# Fitting a minibinder to a thioredoxin-like protein

How can a small protein grip a surface where oily side chains lie among acidic ones? Covering a leucine is usually cheap, while covering a carboxylate can strip away water that it would rather keep. A site on a thioredoxin-like protein from Aspergillus posed this problem for a 92-residue minibinder.

The target sequence: MPCIPIEDPDQFQDLIGRPEPTIIHFFDGESGDPGPELGLLLNEDHPGGETTTFCADMSAIDIGRDLGQLPMTVLYRDGEEVDDAEAGDMGKFLELCERATEE

The starting binder: SEEELQELINAFGFAAYFIIRDVLKEEGKSLKEARKVFFKVKDAVEKQGLEKIMDKVGLSEKQIEDFEKKSEKEQEEVKNKLLDFIQEVRNQ

The two are predicted to dock like this:
Amino acid sequence: MPCIPIEDPDQFQDLIGRPEPTIIHFFDGESGDPGPELGLLLNEDHPGGETTTFCADMSAIDIGRDLGQLPMTVLYRDGEEVDDAEAGDMGKFLELCERATEE
Amino acid sequence: SEEELQELINAFGFAAYFIIRDVLKEEGKSLKEARKVFFKVKDAVEKQGLEKIMDKVGLSEKQIEDFEKKSEKEQEEVKNKLLDFIQEVRNQ
């Protein structure tokens, strides 16, 4: 399974609180455009590593955060956002993946 | 407009990475190496200008828009146009 969907807010909180890096791609499933990043994660390329990549459909779950413009990808560590990539910014997305695999 | 340029930069970035990944996978290289090549391409685009590079290699905006949804034949056509540029950047 290329990425693991987050289906409830407690799962989200547990994941971002880990000491290892976590990459989450957030999208709005009702908009119908999950972004090209989701295709890479779903198609098993895993540029950020198989155990570090997740996705969240923001139309389906409320994580209690205002993320602004979707889709976007966020790198988390120890409960905090380390950095993020705006929709379609492939360079920034790959930078997050590099950081996740080297740390 | 700036929005249209950013959309084109994003579309080019995805197409470039997709092609770089395929080229390097055929060579037996890792995804980490593919990311490094992508960053060299990104740097070249930033220094030379995206529209100038697209003109040089013969790519239109239509060819890279929604690249992930294009047929294998259409994707191969883009790869053929970008391959020399990618390899030139790799050797710098």
């Amino acid at each position: 399974m290329p990425c693991i969907p987050i289906e409830d807010p407690d799962q989200f909180q547990d994941l971002i609180g880990r000491p290892e890096p976590t990459i989450i791609h957030f999208f709005d499933g009702e908009s119908g455009d999950p972004g090209p990043e989701l295709g890479l994660l779903l198609n098993e390329d895993h540029p950020g590593g198989e155990t570090t990549t997740f996705c969240a459909d923001m139309s389906a779950i409320d994580i209690g955060r205002d993320l602004g413009q979707l889709p976007m990808t966020v790198l988390y560590r120890d409960g905090e956002e380390v950095d993020d990539a705006e929709a379609g910014d492939m360079g920034k997305f790959l930078e997050l993946c590099e950081r996740a695999t080297e740390e | 407009s700036e929005e249209e340029l950013q959309e084109l930069i994003n579309a080019f970035g995805f197409a470039a990475y997709f092609i770089i990944r395929d080229v390097l996978k055929e060579e037996g290289k890792s995804l980490k190496e593919a990311r490094k090549v992508f960053f060299k391409v990104k740097d070249a685009v930033e220094k030379q200008g995206l529209e100038k590079i697209m003109d040089k290699v013969g790519l239109s905006e239509k060819q890279i828009e929604d690249f992930e949804k294009k047929s294998e034949k259409e994707q191969e056509e883009v790869k053929n146009k970008l391959l020399d540029f990618i390899q030139e950047v790799r050797n710098q």

A script chose the replacements, and each mutant was built from the running best and compared with it. All structures and effects on binding here were computed, not measured.

## Met54 to Arg

Following Met54 to Arg, the complex showed greatly impaired predicted binding. Met54, in the binder's third helix, had no steady contact with the target, yet the mutant could not be placed reliably. The contacts did not explain this, though the new charge may have disturbed the binder's own packing.

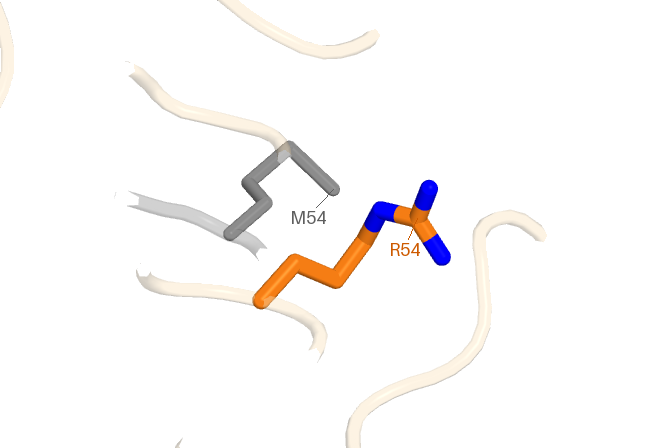
Met54 to Arg, with the old side chain gray and the new one orange; target residues, blue in other close-ups, are too distant to appear. Only one of the repeated predictions is pictured each time, with dashes for its possible hydrogen bonds; the text counts only contacts that most of the models share.

## Asn10 to Phe, Arg21 to Lys and Phe38 to Met

Think of this trio as a large downgrade to predicted binding. Binder Asn10 had rested on target Gly88, Arg21 had formed a salt bridge with target Asp45, and Phe38 had covered target Met90, Gly91 and Leu94. The mutant had no dependable binding geometry, and no single replacement could be blamed.

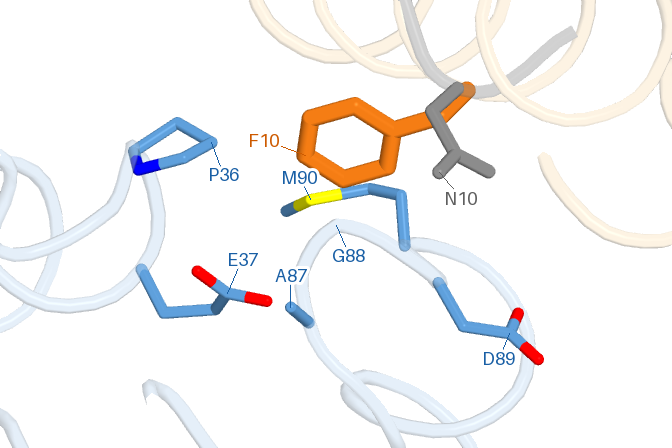
Asn10 to Phe, overlaid on the earlier design's pose near target Pro36, Gly88 and Met90.

## Leu31 to Pro

The Leu31 to Pro mutant was a keeper, predicted to bind better, and became the running best. In the binder's second helix, leucine had touched target Asp45, whereas proline also reached Pro47 and Gly49. Binder Lys25 gained contact with Asp45 too. The compact ring probably sat more snugly against this target loop.

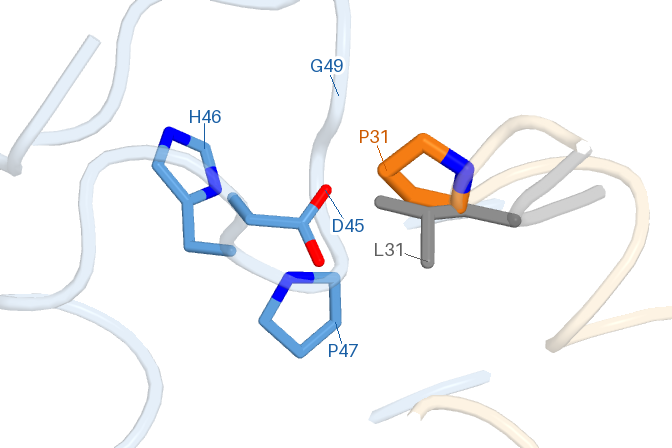
Leu31 to Pro beside target Asp45, His46, Pro47 and Gly49.

## Pro31 to Val

Here's my read on Pro31 to Val: probably no real difference in computed affinity. Valine kept target Asp45 and Pro47 but lost Gly49, while binder Arg35 and Lys36 lost their salt bridges to target Glu98. Another small nonpolar residue apparently sufficed, but proline stayed.

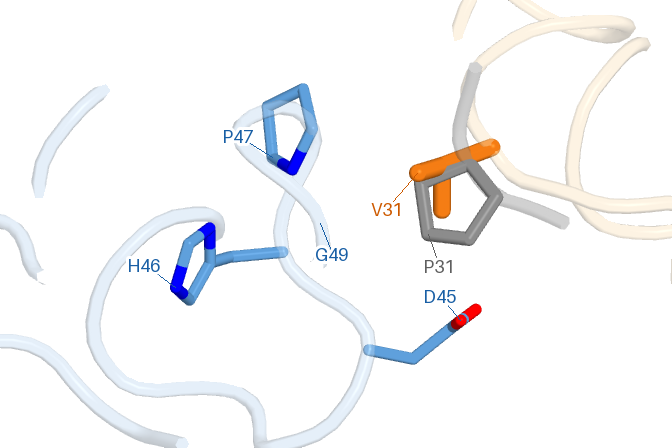
Pro31 to Val beside target Asp45, His46, Pro47 and Gly49.

## Phe39 to Gln

Following Phe39 to Gln, modelled binding was far weaker. The ring, on the second helix, had lain against target Leu94 and Glu95, and without it no trustworthy complex emerged. A polar amide was presumably a poor cover for that leucine.

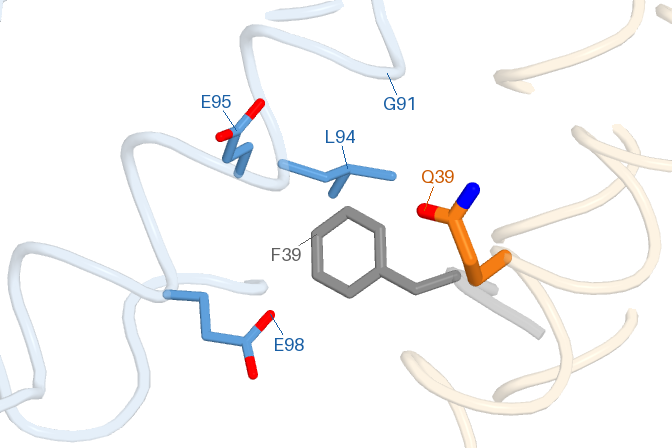
Phe39 to Gln with target Gly91, Leu94, Glu95 and Glu98.

## Asn10 to His, Pro31 to His and Arg35 to Lys

These replacements amounted to a steep downgrade in expected binding. Binder Asn10 had touched target Gly88, and Pro31 the target's Asp45 loop. Binder Arg35 had paired with target Glu98 and hydrogen-bonded to Thr101 and the Pro47 backbone. The mutant's placement was too uncertain to show which loss mattered.

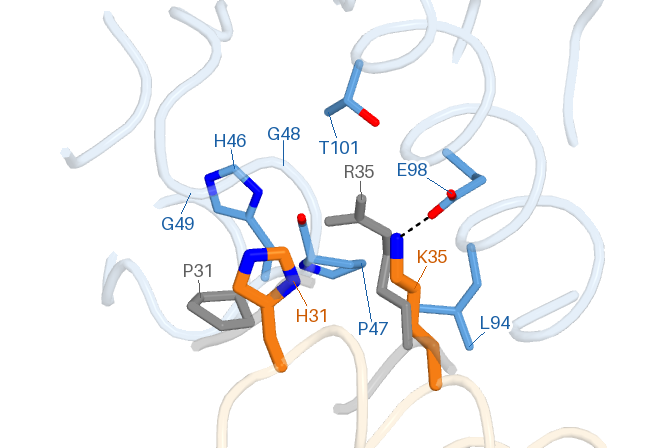
Arg35 to Lys and Pro31 to His near target Pro47, Leu94, Glu98 and Thr101.

## Lys36 to Arg

The Lys36 to Arg mutant brought no clear gain or loss in predicted binding. On the second helix, lysine had formed salt bridges with target Glu98 and Glu102, while arginine bridged only to Glu98 and leaned against it. The trade seemed even, and lysine stayed.

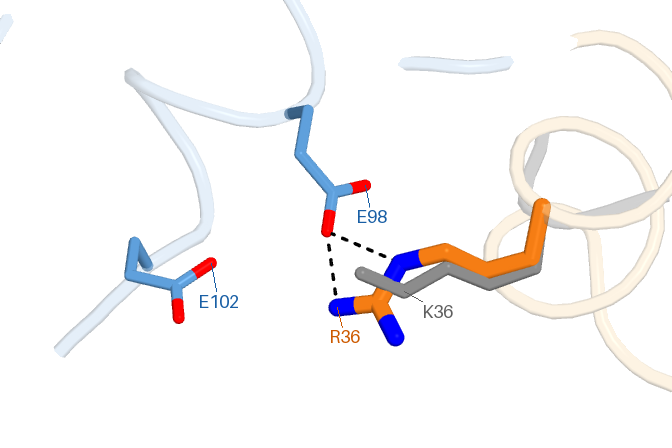
Lys36 to Arg with target Glu98 and Glu102.

## Asn10 to Tyr

My read on Asn10 to Tyr: probably a loss in affinity, as computed. On the first helix, tyrosine kept the contact with target Gly88, reached Asp89 and hydrogen-bonded to Glu86. Binder Phe18 also met target Leu40, while binder Lys42 left target Gly91. The added contacts did not pay off, perhaps because the bulky ring shifted the binder.

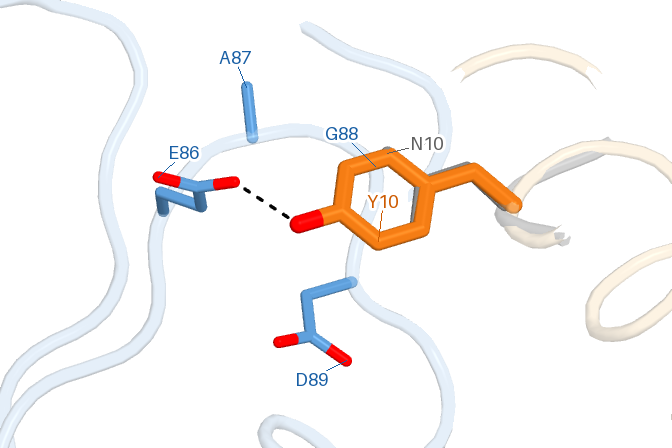
Asn10 to Tyr with target Glu86, Ala87, Gly88 and Asp89.

## Asn10 to Tyr, Lys25 to Pro and Phe39 to Ile

Following these replacements, predicted binding fell sharply, with no credible docked arrangement. The original residues had touched target Gly88, Asp45 and the Leu94 patch, respectively. Tyr10 had already been unfavorable alone, proline may have distorted the first helix, and isoleucine lacked the ring, but their shares could not be separated.

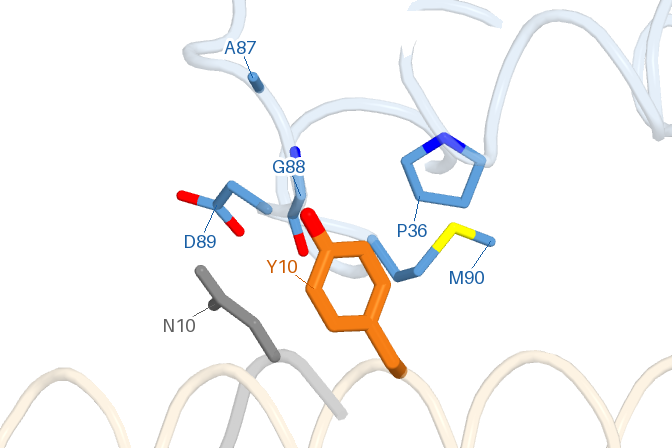
Asn10 to Tyr, superimposed on the earlier design's pose near target Pro36, Gly88 and Met90.

## Lys42 to Glu

Think of Lys42 to Glu as an upgrade to modelled binding; it joined Pro31 in the running best. Lysine, on the second helix, had pressed against target Gly91, which glutamate only grazed. Binder Lys36 also lost its salt bridge to target Glu98. These contacts did not account for the gain.

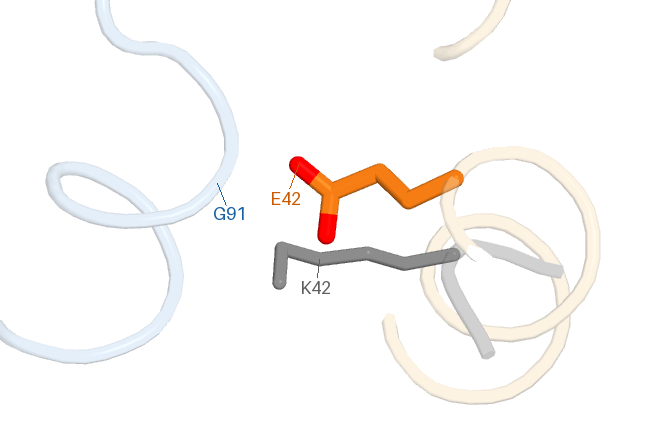
Lys42 to Glu beside target Gly91.

## Asn10 to Gln, Phe38 to Leu and Glu68 to Leu

This mutant was one to drop, predicted to bind far worse. Gln10 still touched target Gly88, but Leu38 merely brushed target Met90 and Leu94, and Leu68, in a binder loop, lost target Pro36. Binder Phe14 also came off target Leu40. Thinner hydrophobic packing was a plausible joint cause.

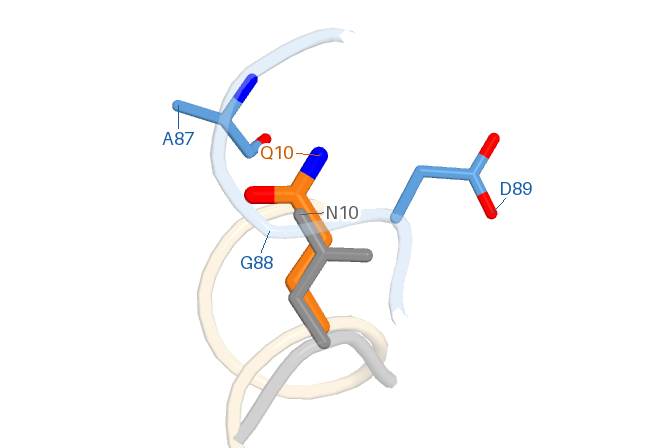
Asn10 to Gln with target Ala87, Gly88 and Asp89.

## Leu8 to Arg, Asp22 to Gln and Lys32 to Tyr

Here's my read on this set: probably a gain in predicted affinity, and all three entered the running best. First-helix positions 8 and 22 had no lasting target contact before or after. On the second helix, Lys32 had touched only target Glu98. Tyrosine added packing against Pro47 and Glu50, plus hydrogen bonds to Glu50 and the Gly48 backbone.

That offered a possible explanation, though Tyr32 was never tested alone. The gain came despite binder Glu42 now lying near the like-charged target Asp89.

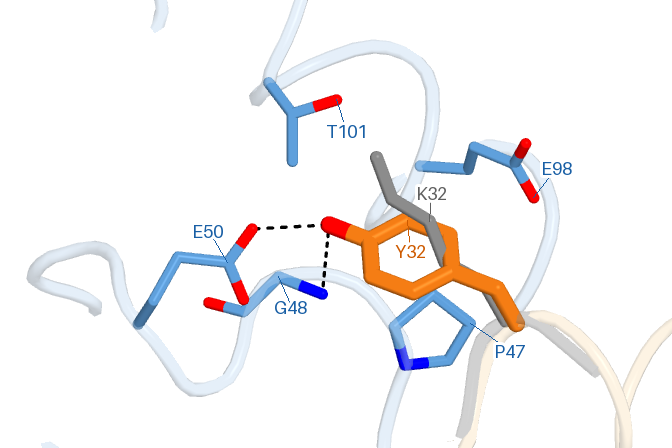
Lys32 to Tyr among target Pro47, Gly48, Glu50 and Glu98.

## Phe14 to Ile, Tyr17 to Ala and Tyr32 to His

Following these replacements, the complex showed much poorer computed binding. On the first helix, Phe14 had covered target Pro36, Leu40 and Met90, and isoleucine kept only Pro36. Tyr17 had engaged target Leu40, Leu94 and the Asp45 backbone, whereas alanine touched just Met90.

His32 hydrogen-bonded to target Glu98 but let go of the loop. Although binder Phe18 reached target Leu40, the smaller side chains together probably left too much surface uncovered.

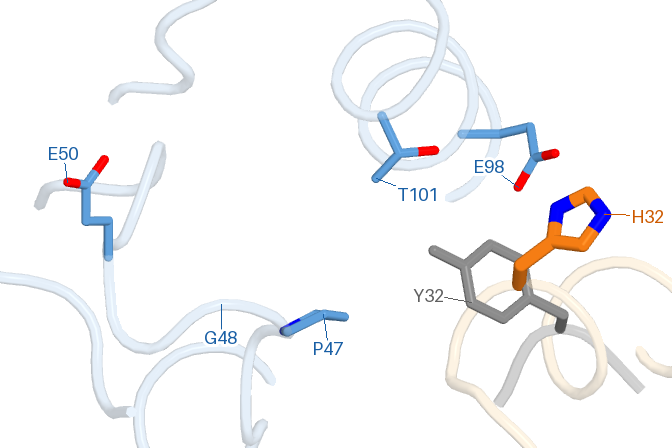
Tyr32 to His among target Pro47, Gly48, Glu50 and Glu98.

## Arg35 to Ala

Think of Arg35 to Ala as a downgrade to predicted binding. Arginine had spanned target Pro47, Leu94 and Glu95 and formed a salt bridge with Glu98; alanine reached only Pro47. Binder Lys25, Pro31 and Tyr32 each lost some hold on the target loop. New contacts, including a salt bridge from binder Lys36 to Glu98, apparently could not compensate.

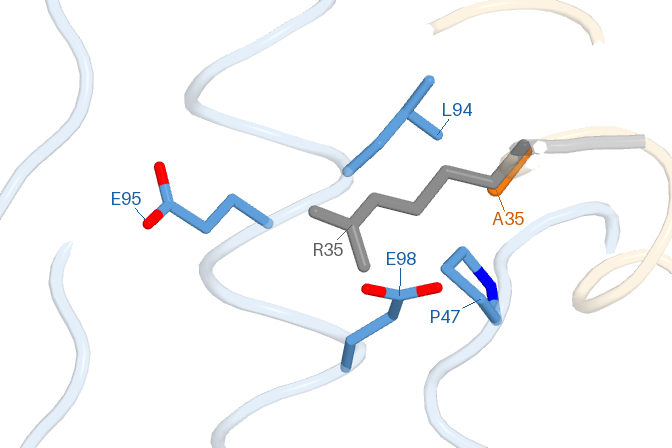
Arg35 to Ala with target Pro47, Leu94, Glu95 and Glu98.

## Lys25 to Glu

The Lys25 to Glu mutant was a discard, expected to bind far worse. In the running best, this first-helix lysine formed a salt bridge with target Asp45. Glutamate put a negative charge beside that carboxylate, most likely turning attraction into repulsion.

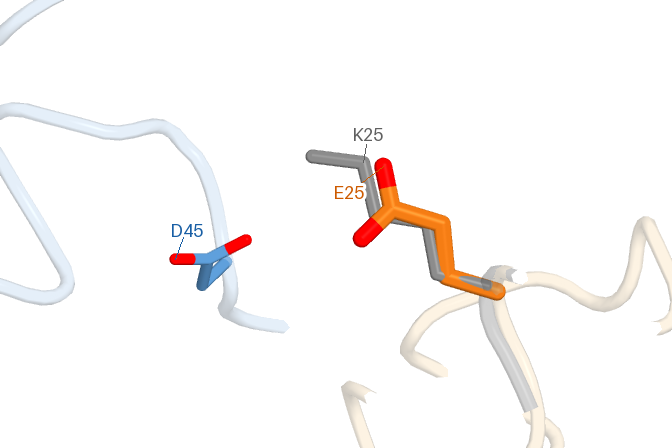
Lys25 to Glu beside target Asp45.

## Glu68 to Asp

My read on Glu68 to Asp: probably little change in modelled affinity. From the binder loop, either acid rested on target Pro36 and sat near the negative charge of Asp33, so length seemed to matter little. Glutamate stayed.

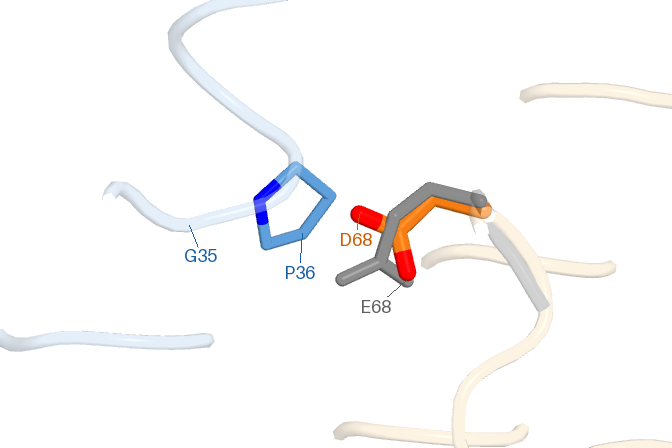
Glu68 to Asp beside target Gly35 and Pro36.

## The overall best design

The best design carried Leu8 to Arg, Asp22 to Gln, Leu31 to Pro, Lys32 to Tyr and Lys42 to Glu. It was predicted to bind far better than the start, with a confidently modelled interface.

Its sequence: SEEELQERINAFGFAAYFIIRQVLKEEGKSPYEARKVFFKVEDAVEKQGLEKIMDKVGLSEKQIEDFEKKSEKEQEEVKNKLLDFIQEVRNQ

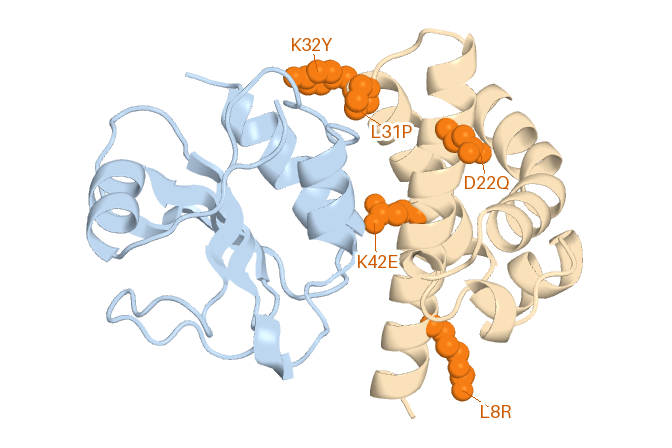
The final complex, with the target pale blue, the binder pale orange and side chains that differ from the start as orange spheres.

## What this target wants

The predictions favored large aromatic side chains at binder positions 14, 17 and 38, over target Pro36, Leu40, Met90 and Leu94, although these positions were only changed in groups. They also preferred phenylalanine to glutamine at 39, even though Phe39 was not among the final contacts.

Around that core, the favored design set binder Arg21 and Lys25 against target Asp45, and binder Arg35 against target Glu98. The target's Pro47 loop suited a compact proline or valine at binder position 31, and probably a tyrosine at 32. Positive charge was not preferred everywhere, since glutamate beat lysine at 42.

The predictions argued against an acid at binder position 25, cutting Arg35 back to alanine, putting a bulky tyrosine at 10, or shrinking several of the binder's interface rings at once.